# Side-chain swaps in a minibinder against an AbiEi family antitoxin

The target is a type IV toxin-antitoxin system AbiEi family antitoxin domain-containing protein from Sphingomonadaceae.

Target sequence: MQSKLLPTELGFTEQSTPEGYPLTTATPERAILELLHLAPKEFDLVEASQIVEGMTSLRPKPMQSLLETCASVKVRRLFLYLVERAGLPLMRHLDVEQIDLGSGDRSHVKMGCYVPKYRLLLPRELVSNGS

Starting binder sequence: GEEEKYEKVYRLIQSALSSRKGVRKVLRLLRENPELDKFGIELLIEIARNSEDETVRENARDFYAIIILISRRRRR

Predicted complex (target, then binder):
């Protein structure tokens, strides 16, 4: 049984290739959520934050749909925090009240700094706003 | 030559993508070998389309956008 973070019908696009066959790939919006699901065990959180900082073209409506249907509270909260931290304009175009952030505290590390707004425990490097 | 290097890198990426954890290895490989930027997109397309392993094809498709983004961002 495969773990399903995101619905199978959302967040894919077809690439045109020189050979003439379309190639289906995940959109950037889907890909970043799948990547964050690997953190911290299989992907470094600081590295993931740096990737988010470079994702300046995420589209609000597809992103909203994926966030509303994502199965992981930790991934939803982590994504929103990282976008806010990066100052991306996407943040003001998301309807955060429609995104279920669940209840309780969540932790990505055993020892870290608490982010009250998103109820997350994160590495110190991510809480000091890169200062 | 170049064909042998291309084939070696293809095998490394395909092996890494047999697990979702391997995406970090792929990103590190591309970061450490900037000369592969020319072939990185072609390799991902080839793996996504033609790998014999369904899991590898699926991981290549799922992380394509991030791998391409990182390859382009690290240009000198």
């Amino acid at each position: 049984m495969q773990s399903k973070l995101l619905p199978t019908e959302l967040g894919f696009t077809e690439q045109s290739t020189p050979e003439g066959y379309p190639l289906t790939t995940a959109t950037p919006e889907r890909a970043i959520l799948e990547l964050l699901h690997l953190a911290p065990k299989e992907f470094d959180l600081v590295e993931a934050s740096q990737i988010v900082e470079g994702m300046t073209s995420l589209r609000p409506k597809p992103m909203q749909s994926l966030l509303e249907t994502c199965a992981s509270v930790k991934v939803r909260r982590l994504f929103l925090y990282l976008v806010e931290r990066a100052g991306l304009p996407l943040m003001r175009h998301l309807d955060v009240e429609q995104i279920d952030l669940g209840s309780g505290d969540r932790s990505h590390v055993k020892m870290g700094c608490y982010v009250p707004k998103y109820r997350l425990l994160l590495p110190r490097e991510l809480v000091s706003n890169g200062s | 030559g170049e064909e042998e290097k291309y084939e070696k890198v293809y095998r490394l990426i395909q092996s890494a993508l047999s697990s979702r954890k391997g995406v970090r290895k792929v990103l590190r490989l591309l970061r450490e070998n900037p000369e592969l930027d020319k072939f990185g997109i072609e390799l991902l397309i080839e793996i996504a389309r033609n790998s014999e392993d369904e899991t590898v094809r699926e991981n290549a498709r799922d992380f394509y956008a991030i791998i391409i983004l990182i390859s382009r961002r690290r240009r000198r």

All structures and effects on binding are computed, not measured, and rest on a model's assessment of the predicted interface.

## Variant 1

Asp62→Asn + Ala65→Val + Arg73→Tyr, in binder helix 4, is predicted to be very harmful to binding. Asn62 removes a negative charge near target Glu34, Val65 still meets target Pro28, and Tyr73 lies against target Gln50 and Gly54. However, binder Arg24 loses its salt bridge to target Glu47 and binder Ile66 leaves target Ile51, which may outweigh any relief of repulsion. The starting binder remains the working design.

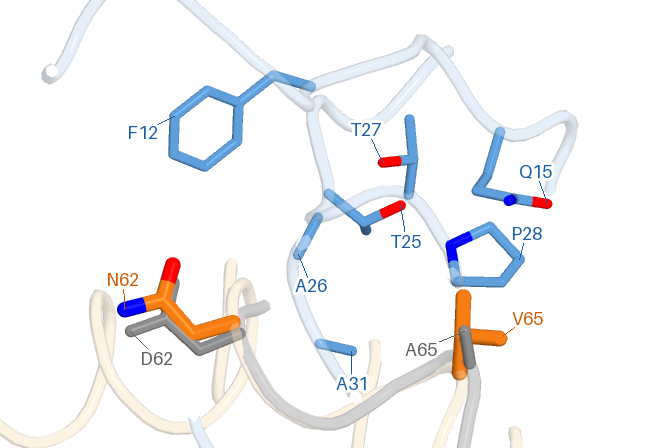
Ala65→Val + Asp62→Asn, with old side chains gray, new ones orange and target residues, including Phe12, Pro28 and Ala31, blue. These views use one predicted model apiece and draw its polar contacts as dashes; some don't hold up in repeat predictions, and the text doesn't count them.

## Variant 2

The Arg24→Ile + Ile45→Leu + Ala65→Gln variant is expected to associate less readily than the working design. Gln65 adds hydrogen bonds to target Thr25 and Ala26, but Leu45, in helix 3, only grazes target Leu23. In helix 2, Ile24 cannot pair with target Glu47, although binder Arg28 takes over. Binder Val23 and Leu27 leave target Phe43, suggesting that lost nonpolar packing matters.

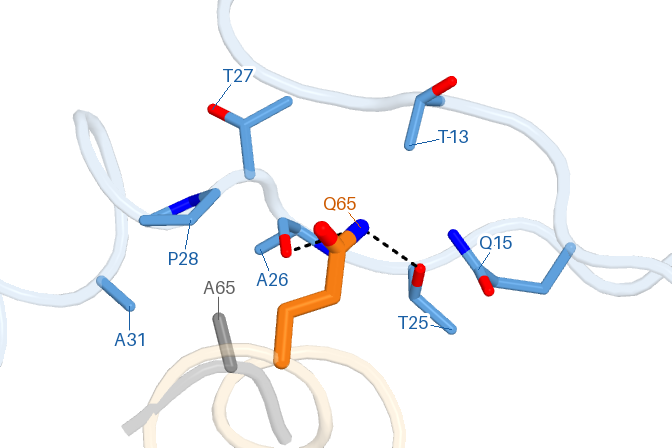
Ala65→Gln beside target Thr25, Ala26 and Pro28.

## Variant 3

With Lys21→Asn + Leu27→Arg + Arg49→Val, predicted binding is greatly weakened. In helix 3, Arg49 makes polar contacts with target Thr17, Glu19 and Tyr21, which the short, nonpolar valine cannot reproduce. Arg27 reaches target Glu42 as Asn21 releases it. The binder shifts, and new salt bridges from its Glu58 to target Lys4 and Arg30 apparently fail to compensate.

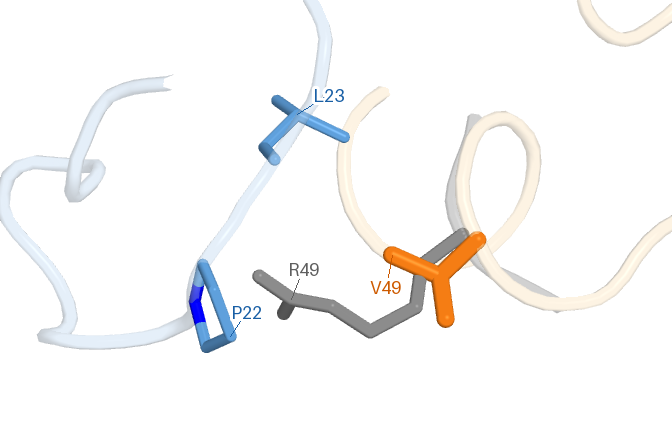
Arg49→Val near target Pro22 and Leu23, with the old binder overlaid on the new pose.

## Variant 4

The swaps here are Glu7→Arg + Phe63→Leu + Leu69→Ile: predicted binding worsens sharply. In the working design, Phe63 rests on target Glu34, Leu35 and Leu38, Leu69 brushes target Ile51, Gly54 and Met55, and Glu7, in helix 1, has no stable partner. The variant cannot be placed reliably, so its contacts offer no explanation.

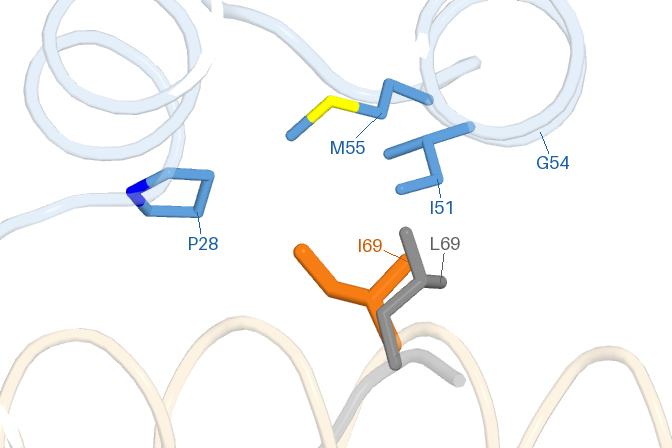
Leu69→Ile overlaid on the earlier pose, near target Ile51, Gly54 and Met55.

## Variant 5

The Arg20→Ser + Arg24→Leu + Ile66→Met variant probably binds far worse, according to the prediction. Replacing the arginines removes their salt bridges to target Glu34 and Glu47. Met66 keeps target Ala31 and Leu35 but loses Ile32 and Ile51, so branched isoleucine may fit this hydrophobic patch better.

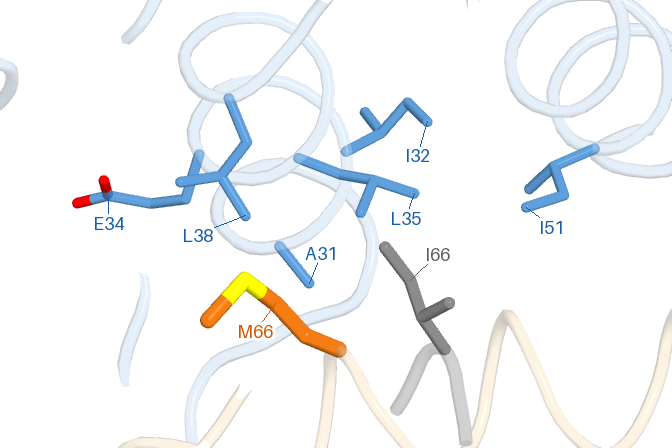
Ile66→Met among target Ala31, Ile32, Leu35 and Ile51.

## Variant 6

For binding, Lys21→Met + Arg24→Ile + Arg73→Tyr is computed to be strongly detrimental. Tyr73 spreads over target Ile51, Gly54 and Met55 in a shifted pose. Ile24 touches target Glu42 instead of pairing with Glu47, and binder Arg20 parts from target Glu34. Losing these charge pairs plausibly costs more than the ring gains.

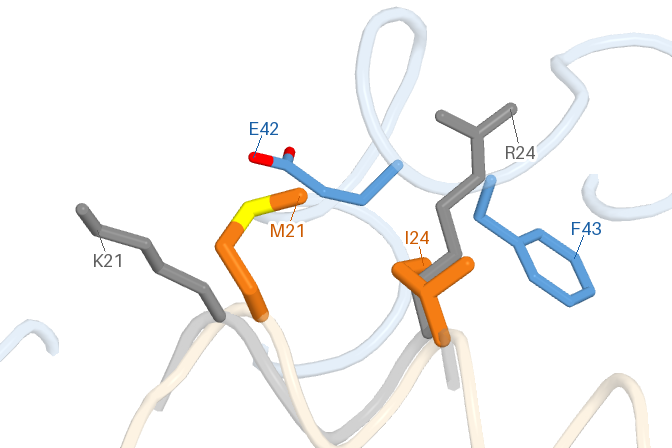
Arg24→Ile + Lys21→Met near target Glu42 and Phe43, with the old binder overlaid on the new pose.

## Variant 7

The Asp62→Glu + Phe63→Tyr + Tyr64→Val variant is predicted to associate much less readily than the working design. The longer Glu62 pairs with target Arg30 but stays near the like-charged Glu34. As the pose moves, Tyr63 disengages and Val64 keeps target Thr25 while losing Gln15. Reduced aromatic packing along helix 4 may contribute.

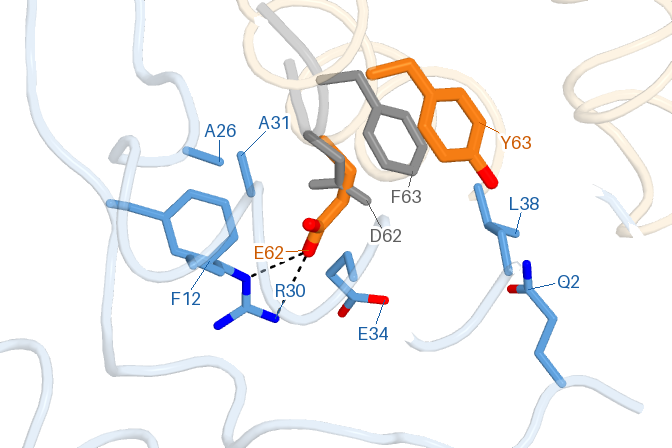
Asp62→Glu + Phe63→Tyr near target Arg30, Glu34 and Leu38.

## Variant 8

With Arg24→Tyr + Ala48→Trp + Ile66→Ser, modelled binding is much weaker. No dependable pose emerges, leaving only chemical inference: Tyr24 lacks the charge that paired with target Glu47, Trp48 may crowd target Leu23, and Ser66 offers a small polar group where isoleucine covered a hydrophobic patch.

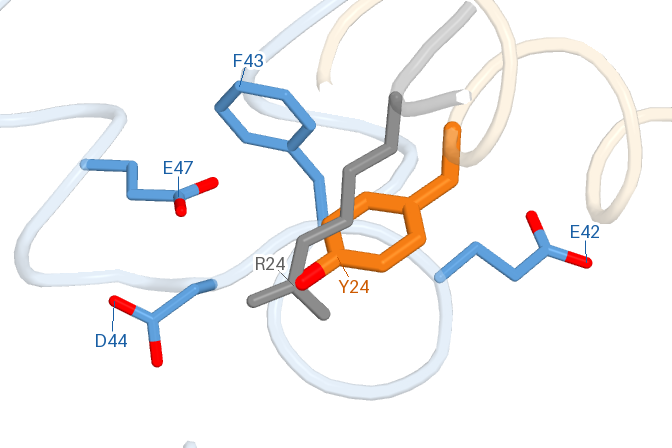
Arg24→Tyr with target Phe43, Asp44 and Glu47.

## Variant 9

This variant carries Lys21→Met + Leu27→Gln + Ile66→Val: predicted binding falls steeply. Met21 preserves contact with target Glu42, but polar Gln27 leaves target Phe43, and the shorter Val66 no longer reaches target Ile32 or Ile51. Salt bridges from binder Arg31 and Arg49 also disappear, so the cost is probably shared.

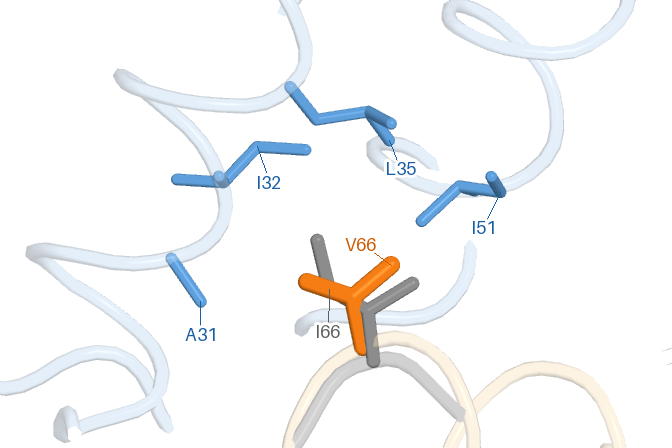
Ile66→Val among target Ala31, Ile32, Leu35 and Ile51.

## Variant 10

The Arg49→Phe + Arg61→Ser + Ala65→Trp variant is expected to bind worse. Ser61 retains the backbone hydrogen bond with target Ala26, and Trp65 covers target Thr27 as well as Pro28. Phe49 still lies against target Tyr21 but gives up arginine's hydrogen bonds and salt bridge, a plausible source of the decline.

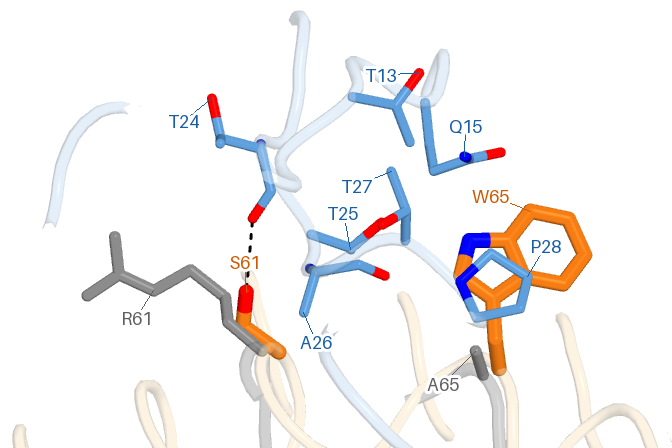
Ala65→Trp + Arg61→Ser along target Thr24 to Pro28.

## Variant 11

Leu27→Glu + Arg61→Val + Leu69→Arg is predicted to harm binding severely. The variant's placement is uncertain. Charges replace leucines that faced nonpolar surface, at target Phe43 and near target Ile51 and Met55, and burying them could be costly. Valine also suits a helix less well than the arginine that lay on target Thr24 and Thr25.

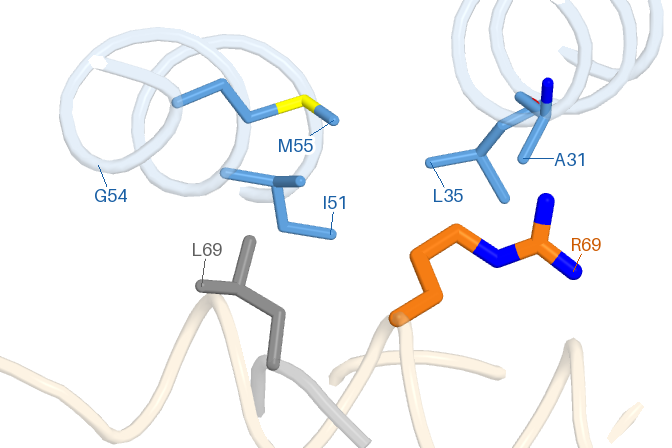
Leu69→Arg overlaid on the earlier pose, near target Leu35, Ile51 and Met55.

## Variant 12

The Arg20→Lys + Arg24→Ser + Phe63→Leu variant is computed to associate far less readily than the working design. Lys20 conserves charge, whereas Ser24 can form no salt bridge with target Glu47 and Leu63 lacks the ring that met target Leu35 and Leu38. Without a trustworthy pose, the cause remains open.

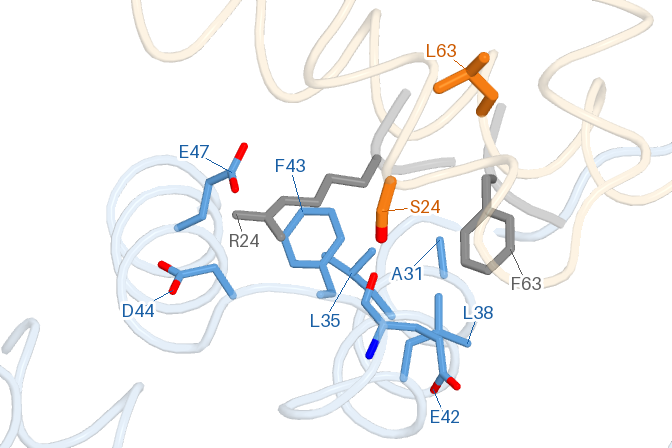
Arg24→Ser + Phe63→Leu overlaid on the earlier pose, near target Leu35, Leu38, Phe43 and Glu47.

## Variant 13

With Lys21→Tyr + Arg49→Thr + Arg61→Phe, predicted binding is greatly reduced. Both rings add contacts, Tyr21 with target Leu38 and Phe61 with target Met1 and Phe12. Thr49, however, merely skims target Leu23, suggesting that extra packing does not replace arginine's polar network.

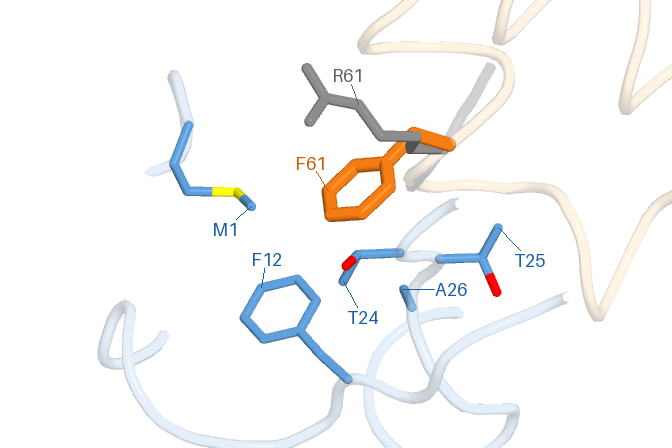
Arg61→Phe with target Met1, Phe12, Thr24, Thr25 and Ala26.

## Variant 14

The Phe63→Met + Ala65→Gly + Arg73→Tyr variant is predicted to bind about as well as the working design. The binder repositions: Met63 has no lasting contact and Gly65 leaves target Pro28, while Tyr73 covers target Ile51, Gly54 and Met55 and binder Arg24 pairs with target Glu42. Gains and losses may cancel, and the swaps are not kept.

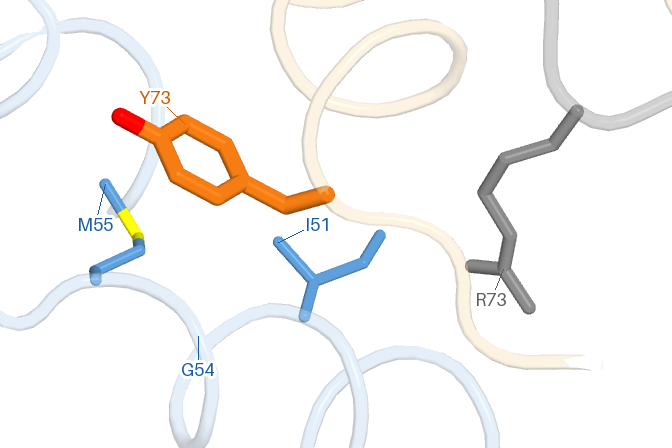
Arg73→Tyr at target Ile51, Gly54 and Met55, with the old binder overlaid on the new pose.

## Variant 15

For binding, Arg20→Asn + Arg31→Glu + Arg49→Phe is modelled as harmful. The arginines' salt bridges to target Glu34, Glu47 and Glu19, respectively, are lost. Asn20 settles against target Leu38 and Glu42 and Phe49 against target Leu23, while Glu31 finds no partner. The charge match to this acidic surface is probably poorer.

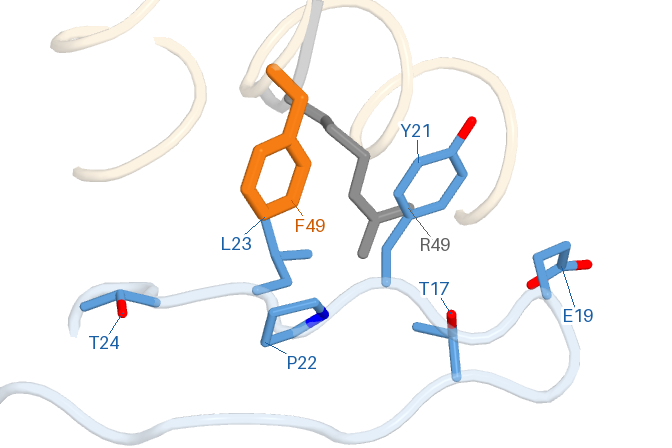
Arg49→Phe near target Thr17, Glu19, Tyr21 and Leu23.

## Variant 16

The Ile45→Thr + Thr55→Asp + Ile70→Val variant is predicted to associate more readily than the working design. The smaller Thr45 and Val70 keep target Leu23 and Ile51, respectively, and binder position 55, in helix 4, remains unengaged. Binder Arg49 gains packing against target Thr17 but loses its bridge to Glu19. These contacts do not explain the gain. All three swaps enter the working design.

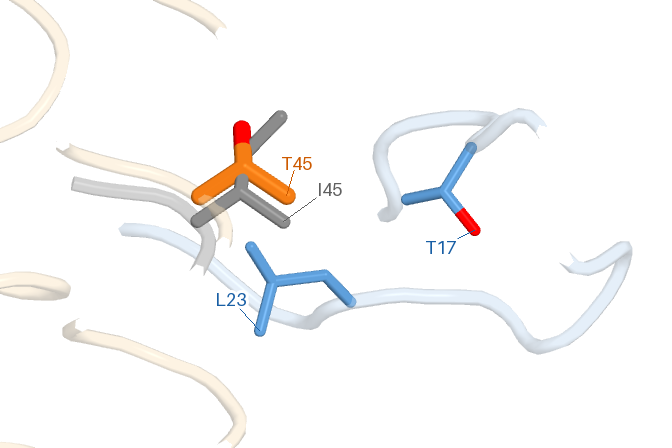
Ile45→Thr near target Thr17 and Leu23.

## Variant 17

With Val23→His + Ile41→Phe + Arg73→Tyr, predicted binding improves on the updated working design. In a shifted pose, His23 trades target Phe43 for Leu38, and its backbone hydrogen-bonds to target Glu42. Binder Gly22 and Arg24 add hydrogen bonds to the same target loop. Position 73 exchanges a hydrogen bond to the backbone of target Gln50 for one to Gly54, and its ring covers target Ile51 and Met55. Phe41, in helix 3, makes no stable target contact.

Tyr73 also appears in variants 1, 6 and 14 without a net gain, so any benefit may depend on the accompanying swaps. All three are carried forward.

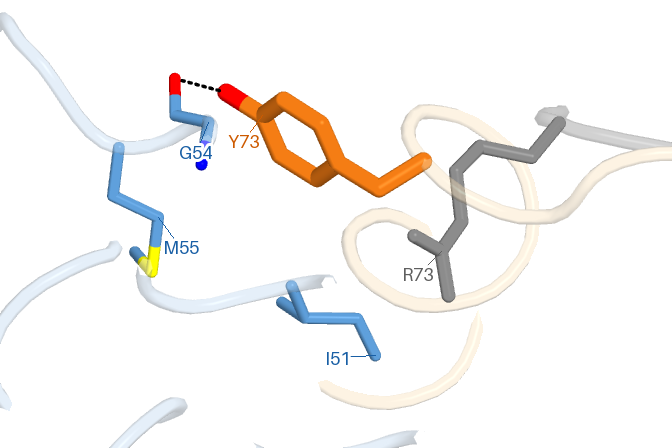
Arg73→Tyr beside target Ile51, Gly54 and Met55, with the old binder overlaid on the new pose.

## Variant 18

The swaps here are Lys21→Asp + Asp55→Arg + Arg74→Lys: computed binding worsens greatly. In the working design's new pose, binder Asp55 pairs with target Lys4 and binder Arg74 with target Glu47. Both bridges vanish, although Lys74 still touches Glu47. Hydrogen bonds from binder Gly22 and His23 to target Glu42 also break, perhaps because Asp21 repels that glutamate.

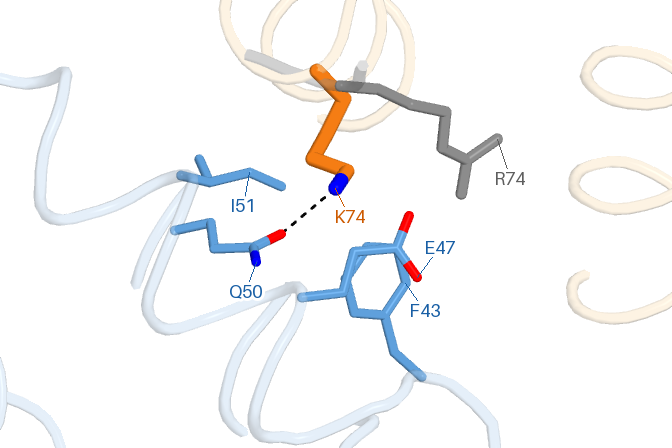
Arg74→Lys near target Phe43, Glu47 and Ile51.

## Variant 19

The Asp55→Asn + Leu69→Arg + Arg75→Trp variant is expected to bind far worse. No reliable pose is available to show why. Neutral Asn55 cannot keep the salt bridge to target Lys4, and Arg69 puts charge where leucine nestled against target Ala31, Ile32 and Met55. Trp75 replaces a tail arginine that only brushed target Gln50.

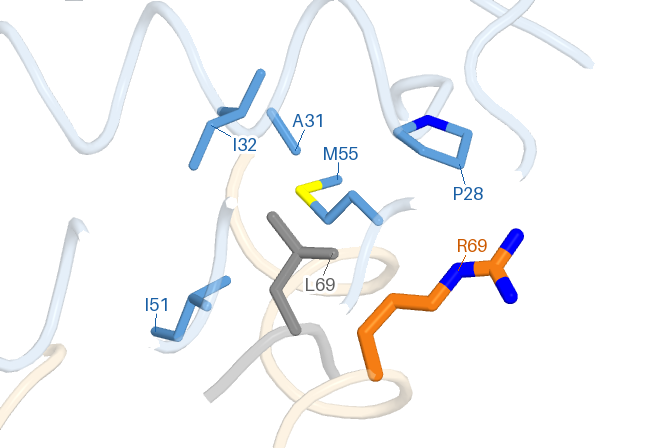
Leu69→Arg with target Ala31, Ile32, Ile51 and Met55.

## Final design and target preferences

Variant 17 is the best overall, with predicted binding far better than the start and a confidently modelled interface. It carries Val23→His + Ile41→Phe + Ile45→Thr + Thr55→Asp + Ile70→Val + Arg73→Tyr.

Final binder sequence: GEEEKYEKVYRLIQSALSSRKGHRKVLRLLRENPELDKFGFELLTEIARNSEDEDVRENARDFYAIIILVSRYRRR

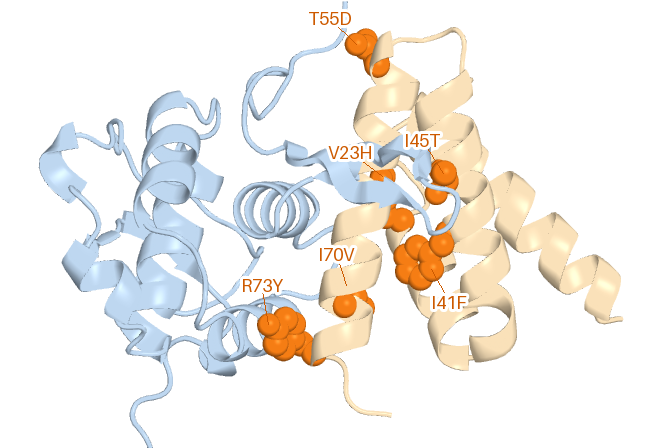
The final complex, with the target pale blue, the binder pale orange and side chains that differ from the start as orange spheres.

Because no swap is tested alone, preferences at individual positions are inferences. The predictions favor hydrophobic side chains along binder helix 4: Ile66 against target Leu35, Leu69 against target Ala31, Ile32 and Met55, Val70 against target Phe43 and, in this pose, Tyr73 over target Ile51 and Met55. Earlier in that helix, they favor acidic Asp55, Glu58 and Asp62 facing target Lys4 and Arg30, with binder Arg61 bonded backbone to backbone with target Ala26.

At the target's Pro40–Phe43 loop, they favor hydrogen bonds from binder Gly22, His23 and Arg24, supported by nonpolar Leu27. Binder position 49 appears to need arginine's reach and hydrogen bonding near target Tyr21 and Pro22.

The predictions argue against replacing binder Arg24, Arg49 or Ile66, placing polar or charged residues at positions 27 or 69, and removing the negative charge at 55 once it pairs with target Lys4.